# Side-chain swaps in an antibody against a Pcc1-like subunit

The target is the KEOPS complex Pcc1-like subunit from a Thermoproteota archaeon.

Target sequence: MEVTLSITIRIEGERSLIERIRNALLPDFISTILDDNVEIRGRKAVWKINLAAETISRLRAITNSMLRAISLALEIENILEGMEKDLNNKLNK

Starting antibody Fv, with heavy chain (HC) and light chain (LC) each numbered sequentially: VH: QVQLVQSGAEVKKPGASVKVSCKASGYNSLERVVVWVRQAPGQGLEWMGDLDLDDGKTFYSENFKGRVTMTRDTSTSTVYMELSSLRSEDTAVYYCARKYSNNPRFKHWGQGTLVTVSS VL: DIQMTQSPSSLSASVGDRVTITCQASQDISFYLSWYQQKPGKAPKLLIYYAAKLQDGVPSRFSGSGSGQDYTLTISSLQPEDFATYYCLQFLNNPITFGQGTKLEIK

The predicted pose of the binder on its target:
Amino acid sequence: MEVTLSITIRIEGERSLIERIRNALLPDFISTILDDNVEIRGRKAVWKINLAAETISRLRAITNSMLRAISLALEIENILEGMEKDLNNKLNK
Amino acid sequence: QVQLVQSGAEVKKPGASVKVSCKASGYNSLERVVVWVRQAPGQGLEWMGDLDLDDGKTFYSENFKGRVTMTRDTSTSTVYMELSSLRSEDTAVYYCARKYSNNPRFKHWGQGTLVTVSS
Amino acid sequence: DIQMTQSPSSLSASVGDRVTITCQASQDISFYLSWYQQKPGKAPKLLIYYAAKLQDGVPSRFSGSGSGQDYTLTISSLQPEDFATYYCLQFLNNPITFGQGTKLEIK
């Protein structure tokens, strides 16, 4: 093994959102990531995800897979927030 | 290869200090943090603090209320843990271990150092 | 600080038995949990990290599960070398904290 390549994905946002997306994603990616951590900054949090591979091609593949999963999780969270607001509006009528 | 060799057992009186050494052989840039954990007889494990070998930064457990100091000697690849104002409750086996900076996978442990505090 | 409570404190079992040890955190620790094995006079040995990831070189009879506040270590078929004390560790927040331990004894 001649070279280890690594990248860190850093996601900062509202604490509860960061915790929810991490909890949704981590079980599926635990064997893929090197490690992670969440740093709490009051009402915000920073999620750092470390990825490593022996080749650029593999690092690119696992990074893209992780970014797609994060993008989907954020999209789902946005849809659910909209549905919750719509339901609350109906119940208040 | 990462190997950790600790100093030998010590007997101390209440109020004294003890300084335990942990010599690390082999370097791994991913396992740059030394952790100290202790275990009282018949009891569980207790985290004491961390020392980053690269920058010397430390983070201590509040349970030791400023009684613990961790230092390094880069020329000898040795880390020290000093616990002051010893009490009988400080009788324990003291372990050093190595970890990644953000991942507490403690793969490499020292053999342990028994510190006995008796009057 | 996050308190970690293990159950049971001790357990007697026979070779070949399935053994389950639980660990409860005082708050959600989001899979930031490891399991360690310790034999008398020896340093602890890592078994499981991230609640369910098996450390290299650890036999596949060991497994971990759980989420949130509740986590489980399972030994599917107990071997003579598995008689030891087992600890969970949370690493979500400093100070990292251990469970009080579960002593697994031969019946």

Every structure and every shift in binding described here is a computed estimate, not a measurement.

The first variant, HC K99R + LC I96S, reduces predicted binding. Neither HC Lys99 in the CDR-H3 loop nor LC Ile96 in CDR-L3 has a lasting contact with the target, and the variant cannot be placed on it reliably. The contacts do not explain this loss.

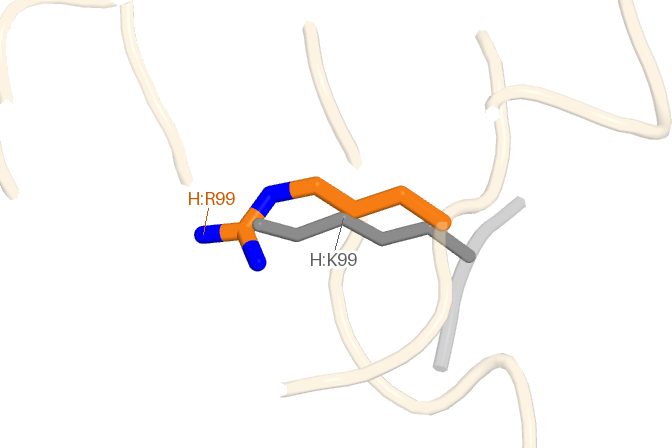
HC K99R is overlaid on the earlier pose, old side chain gray and new one orange, with no target residue (blue in other close-ups) near enough to draw. The close-ups each come from a single predicted structure, whose polar contacts are dashed; the discussion ignores those that don't recur across predictions.

With HC N103S + LC F31I + LC Y50I, predicted binding is reduced. In the starting design, HC Asn103 rests against target Asp35, and LC Phe31 only grazes a target helix. LC Tyr50, in CDR-L2, lies against target Leu26, Ile30 and Asp36, and hydrogen bonds to the side chain and backbone of Asp36. The new contacts are uncertain, but isoleucine has no hydroxyl to offer that aspartate, which may contribute.

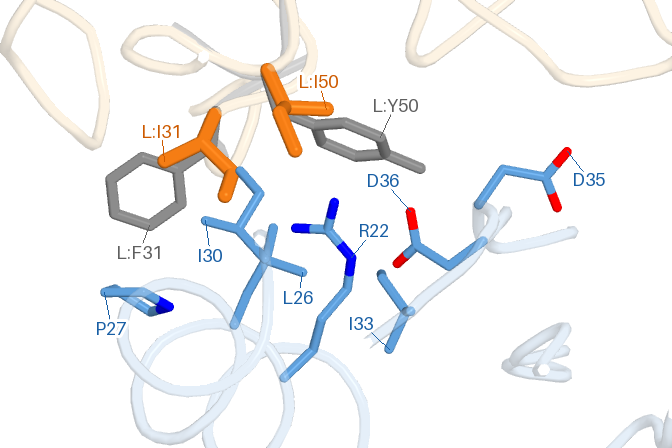
LC Y50I + LC F31I are overlaid on the earlier pose near target Leu26, Ile30 and Asp36.

Combining HC Y100F + LC S30G + LC Y32V reduces predicted binding. Beforehand, HC Tyr100 touches target Leu34, and LC Ser30 makes a backbone hydrogen bond with target Arg22. Its CDR-L1 neighbor Tyr32 hydrogen bonds to target Arg22 and Asp36. No dependable structure emerges, though a short, nonpolar valine could hardly reproduce the tyrosine's bonds.

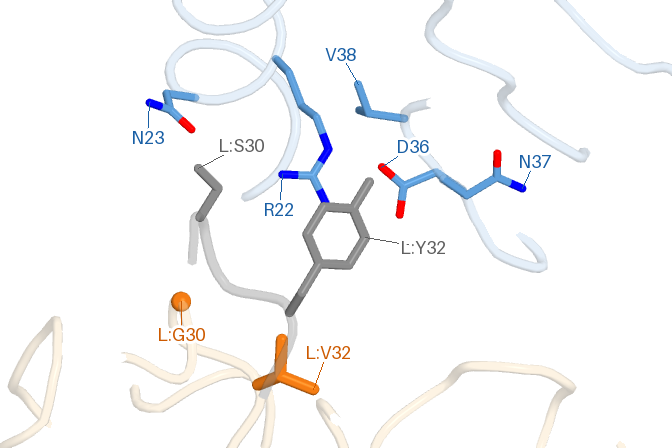
LC Y32V + LC S30G appear beside target Arg22, Asp36 and Asn37.

LC D28S + LC S30D also reduces predicted binding. The pair moves a negative charge from LC position 28, which has no stable target contact, to the spot beside target Arg22. That might look attractive, but the variant has no clear binding orientation, so there is no evidence of a salt bridge.

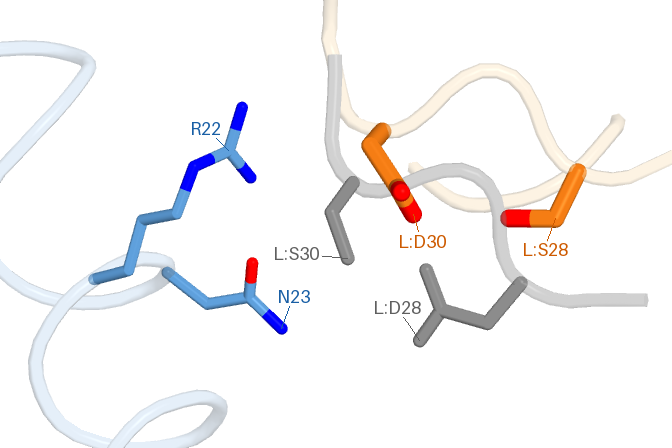
LC S30D + LC D28S are shown with target Arg22 and Asn23.

For HC N103S + LC F31Y + LC Y32Q, predicted binding is reduced. The swaps alter the contact with target Asp35, the light touch on the helix, and the ring lying against target Arg22, Asp36 and Asn37. Where the replacements settle is unclear. Glutamine can still hydrogen bond, so the missing ring is one possible cause.

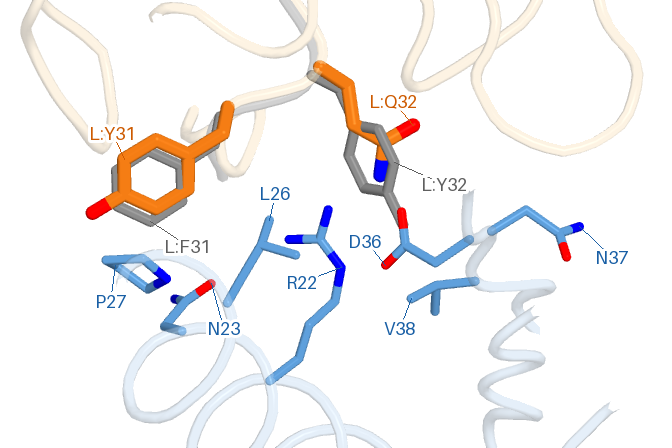
LC Y32Q + LC F31Y are overlaid on the earlier pose near target Arg22, Leu26 and Asp36.

The pair LC Y32R + LC Y50N reduces predicted binding. It removes both tyrosines that hydrogen bond to target Asp36 and leaves the complex poorly defined. Arginine could in principle pair with that aspartate, but might also be repelled by target Arg22. The starting antibody remains the working design.

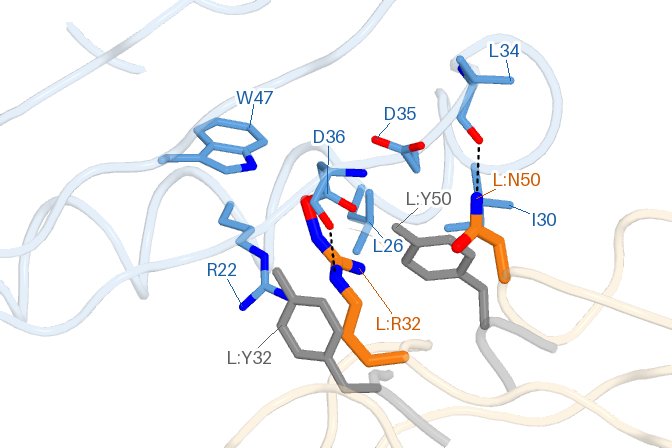
LC Y32R + LC Y50N appear with target Arg22, Leu26, Ile30 and Asp36.

With HC N102W + LC K53A, predicted binding is improved. HC Asn102 only brushes the target, whereas the tryptophan lies along target Asp35, Asp36 and Asn37 and makes a backbone hydrogen bond with Asp35. A broad ring plausibly covers this strand better. In CDR-L2, a lysine that skims target Ser31 becomes an alanine touching target Ile30, and LC Tyr50 gains contact with target Ile33. Either swap could be responsible, and both enter the working design.

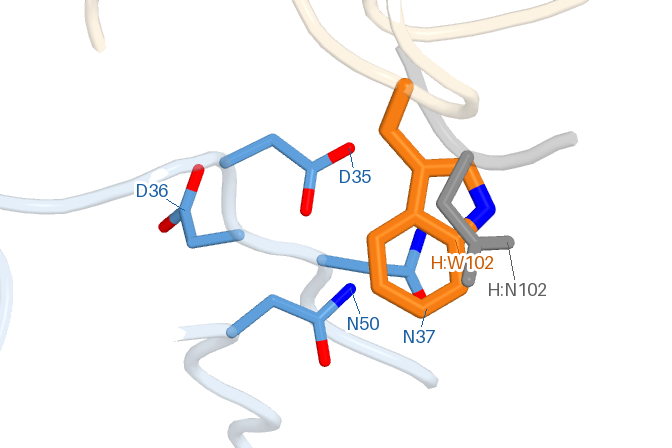
HC N102W is shown with target Asp35, Asp36, Asn37 and Asn50.

Adding LC S30Y + LC L92K improves predicted binding. LC Tyr30 keeps the backbone hydrogen bond with target Arg22 and reaches farther along the helix than serine, resting on target Glu19 and hydrogen bonding to it and to Arg15. In CDR-L3, where leucine had no lasting contact, Lys92 donates a hydrogen bond to the backbone of target Val38. LC Tyr49, in the framework, also meets target Ile30. Long side chains with polar tips seem to suit this area, and both swaps are kept.

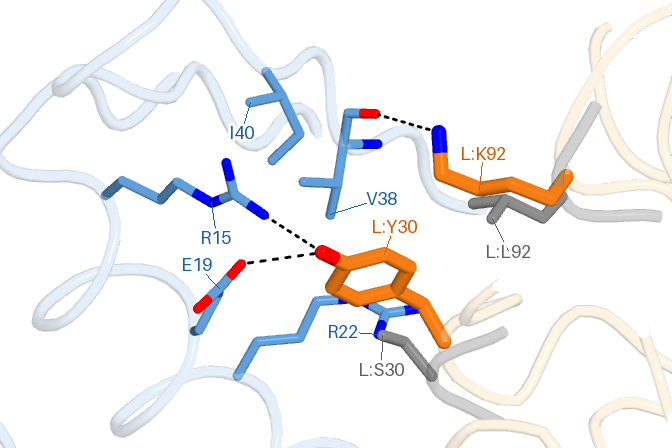
LC S30Y + LC L92K appear among target Arg15, Glu19, Arg22 and Val38.

LC Y30Q + LC Y32Q sharply reduces predicted binding relative to the updated working design. It replaces the tyrosine that reaches target Arg15 and Glu19, along with the one that links target Arg22, Asp36 and, by now, the Val38 backbone. The glutamines cannot be located with confidence, but polarity alone appears insufficient for at least one of these positions.

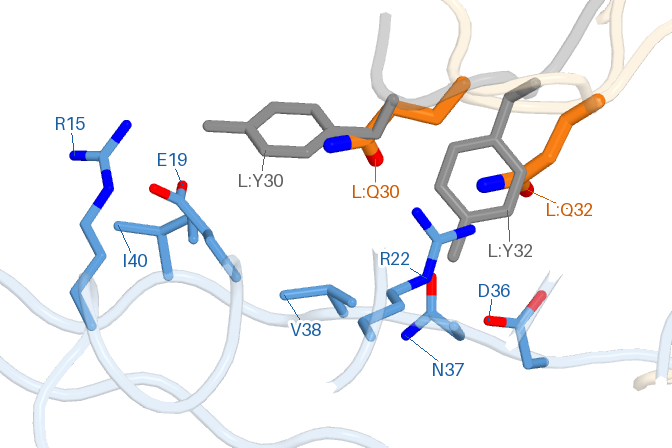
LC Y30Q + LC Y32Q are shown with target Arg15, Glu19, Arg22 and Asp36.

After HC L30D + HC S101Y + LC A53V, predicted binding is greatly reduced. In the working design, HC Leu30 in CDR-H1 sits against target Thr4 and Leu34, HC Ser101 grazes target Asp35 and Asn50, and LC Ala53 touches target Ile30. A charge beside the target leucine could be costly, as could extra bulk at the other sites. The new arrangement is too uncertain to say which.

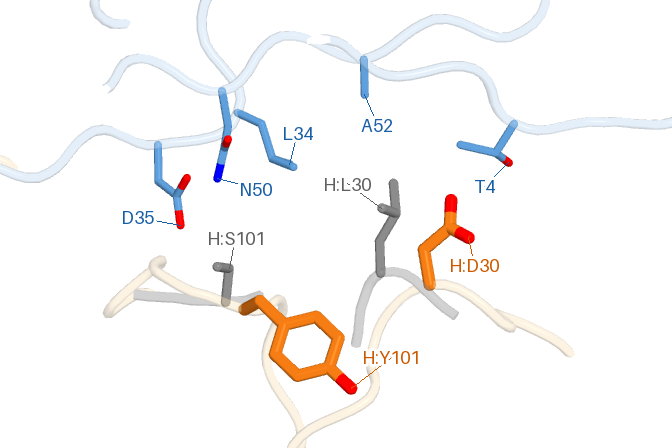
HC S101Y + HC L30D are overlaid on the earlier pose near target Thr4, Leu34, Asp35 and Asn50.

HC S101H + LC Y32V strongly reduces predicted binding. No reliable placement is found, but valine again removes the side chain that bonds to target Arg22 and Asp36. Histidine may add crowding near target Asp35, since both variants that enlarge HC Ser101 fare poorly.

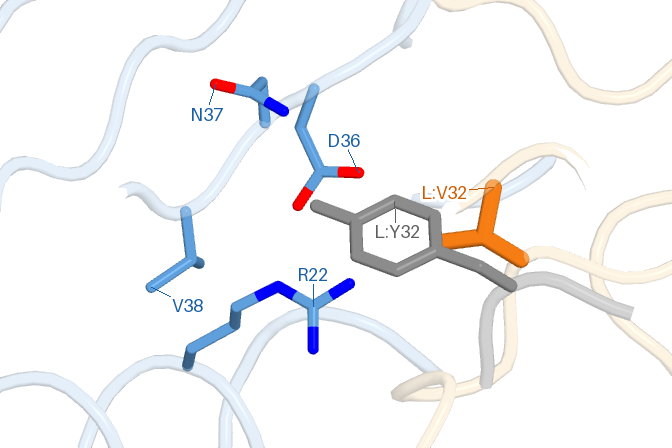
LC Y32V appears beside target Arg22, Asp36, Asn37 and Val38.

With HC W102Y + LC Y32K, predicted binding is reduced by a wide margin. HC Trp102 at this stage spans target Asp35 through Asn37, plus Lys48 and Asn50. Tyrosine would offer less surface there, while lysine at LC position 32 would bring a positive charge near target Arg22. Both explanations are tentative because the variant's contacts are unresolved.

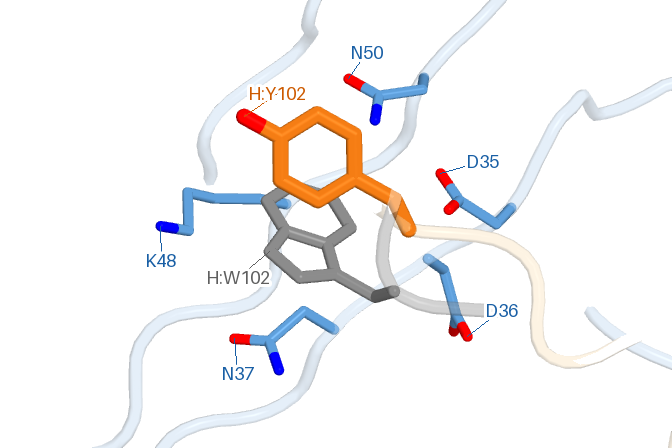
HC W102Y is overlaid on the earlier pose with target Asp35, Asp36, Asn37, Lys48 and Asn50.

Making LC Y30F + LC Y50V greatly reduces predicted binding. Phenylalanine keeps the ring but lacks the hydroxyl for bonding to target Arg15 and Glu19. Valine gives up both ring and hydroxyl at the site facing target Leu26, Ile30 and Asp36. Lost hydrogen bonds are a plausible cause, although there is no trustworthy structure to confirm it.

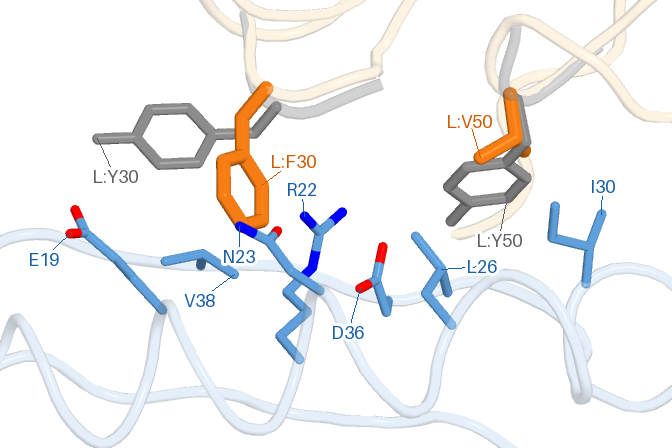
LC Y50V + LC Y30F are overlaid on the earlier pose near target Glu19, Leu26, Ile30 and Asp36.

For HC Y100H + LC Y50L, predicted binding is sharply reduced. The original tyrosines contact target Leu34 and the patch around target Asp36, respectively, and their replacements cannot be placed. Leucine might suit target Leu26 and Ile30, but like isoleucine and valine, its side chain cannot hydrogen bond to Asp36. The working design stays as it is.

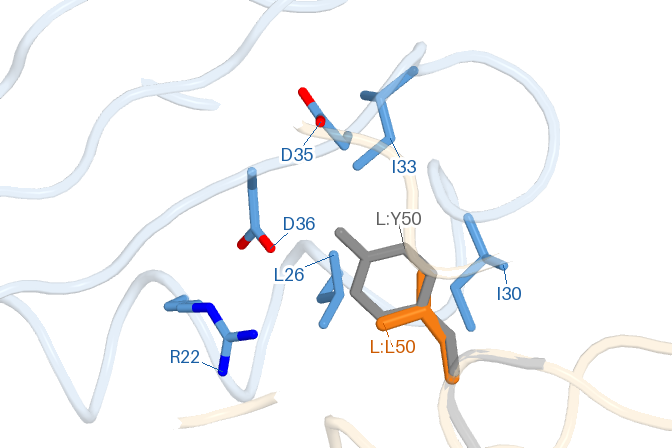
LC Y50L is overlaid on the earlier pose beside target Leu26, Ile30 and Asp36.

HC S29R + LC F31W + LC I96V improves predicted binding. LC Phe31 by now rests on target Asn23 and Leu26, and the larger tryptophan extends that coverage to Pro27. LC Tyr30 and Tyr32 also gain packing against target Val38. The other swapped positions have no stable target contact before or after, so the tryptophan is the likeliest contributor, though it is not tested alone. All three swaps carry forward.

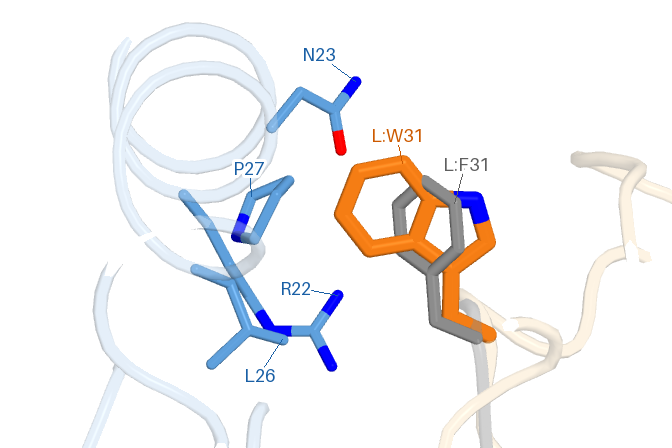
LC F31W is shown with target Arg22, Asn23, Leu26 and Pro27.

With HC Y100S + HC N103S, predicted binding is improved. HC Ser100 still touches target Leu34 and adds a hydrogen bond to target Asp35. HC position 103 trades asparagine's bond to the backbone of target Asp36 for a backbone hydrogen bond with Asp35. Small polar residues may let CDR-H3 gather around this aspartate, and both are kept. HC N103S also appeared in two earlier losing variants, where the accompanying swaps or the different background may have decided the result.

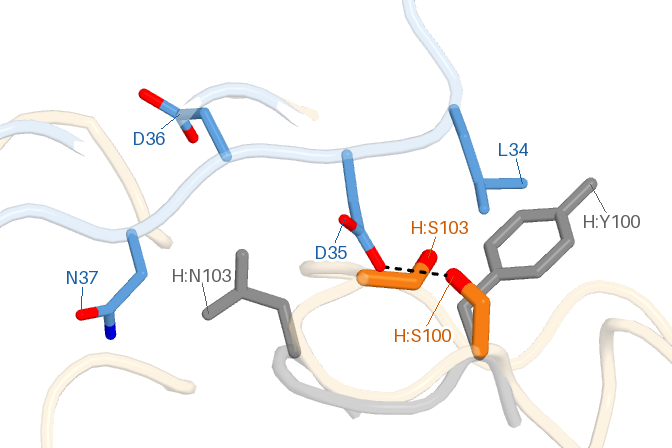
HC Y100S + HC N103S appear with target Leu34, Asp35, Asp36 and Asn37.

This working design is the best overall, carrying HC S29R + Y100S + N102W + N103S and LC S30Y + F31W + K53A + L92K + I96V. Its predicted binding is greatly improved over the start, with moderate confidence in the modelled interface.

Final sequence: VH: QVQLVQSGAEVKKPGASVKVSCKASGYNRLERVVVWVRQAPGQGLEWMGDLDLDDGKTFYSENFKGRVTMTRDTSTSTVYMELSSLRSEDTAVYYCARKSSWSPRFKHWGQGTLVTVSS VL: DIQMTQSPSSLSASVGDRVTITCQASQDIYWYLSWYQQKPGKAPKLLIYYAAALQDGVPSRFSGSGSGQDYTLTISSLQPEDFATYYCLQFKNNPVTFGQGTKLEIK

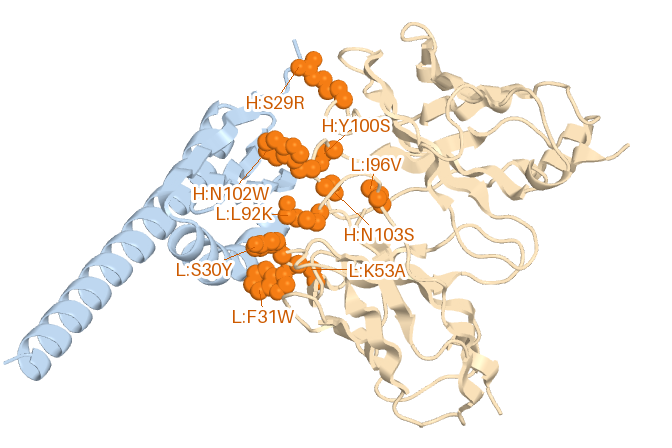
The whole final complex shows the target in pale blue, the antibody in pale orange and the changed side chains as orange spheres.

Against this target, the predictions favor aromatic LC side chains along the helix and the neighboring strand. Tyrosines at LC positions 32 and 50 combine packing with hydrogen bonds to target Asp36, LC Tyr30 reaches target Arg15 and Glu19, and LC Trp31 covers target Asn23, Leu26 and Pro27. Around them, LC Tyr49 and the small Ala53 meet target Ile30, while LC Lys92 reaches the backbone of target Val38.

On the HC side, they favor a broad tryptophan at position 102, with serines at 100, 101 and 103 hydrogen bonding to target Asp35, largely through backbone contacts. A nonpolar HC Leu30 sits against target Thr4, Leu34 and Ala52.

The clearest thing to avoid is replacing LC Tyr32 or Tyr50, since every variant that does so has reduced predicted binding. The predictions also lean against aspartate at position 30 of either antibody chain and bulky rings at HC position 101. Because every swap is tested alongside others, these preferences are inferred from combinations.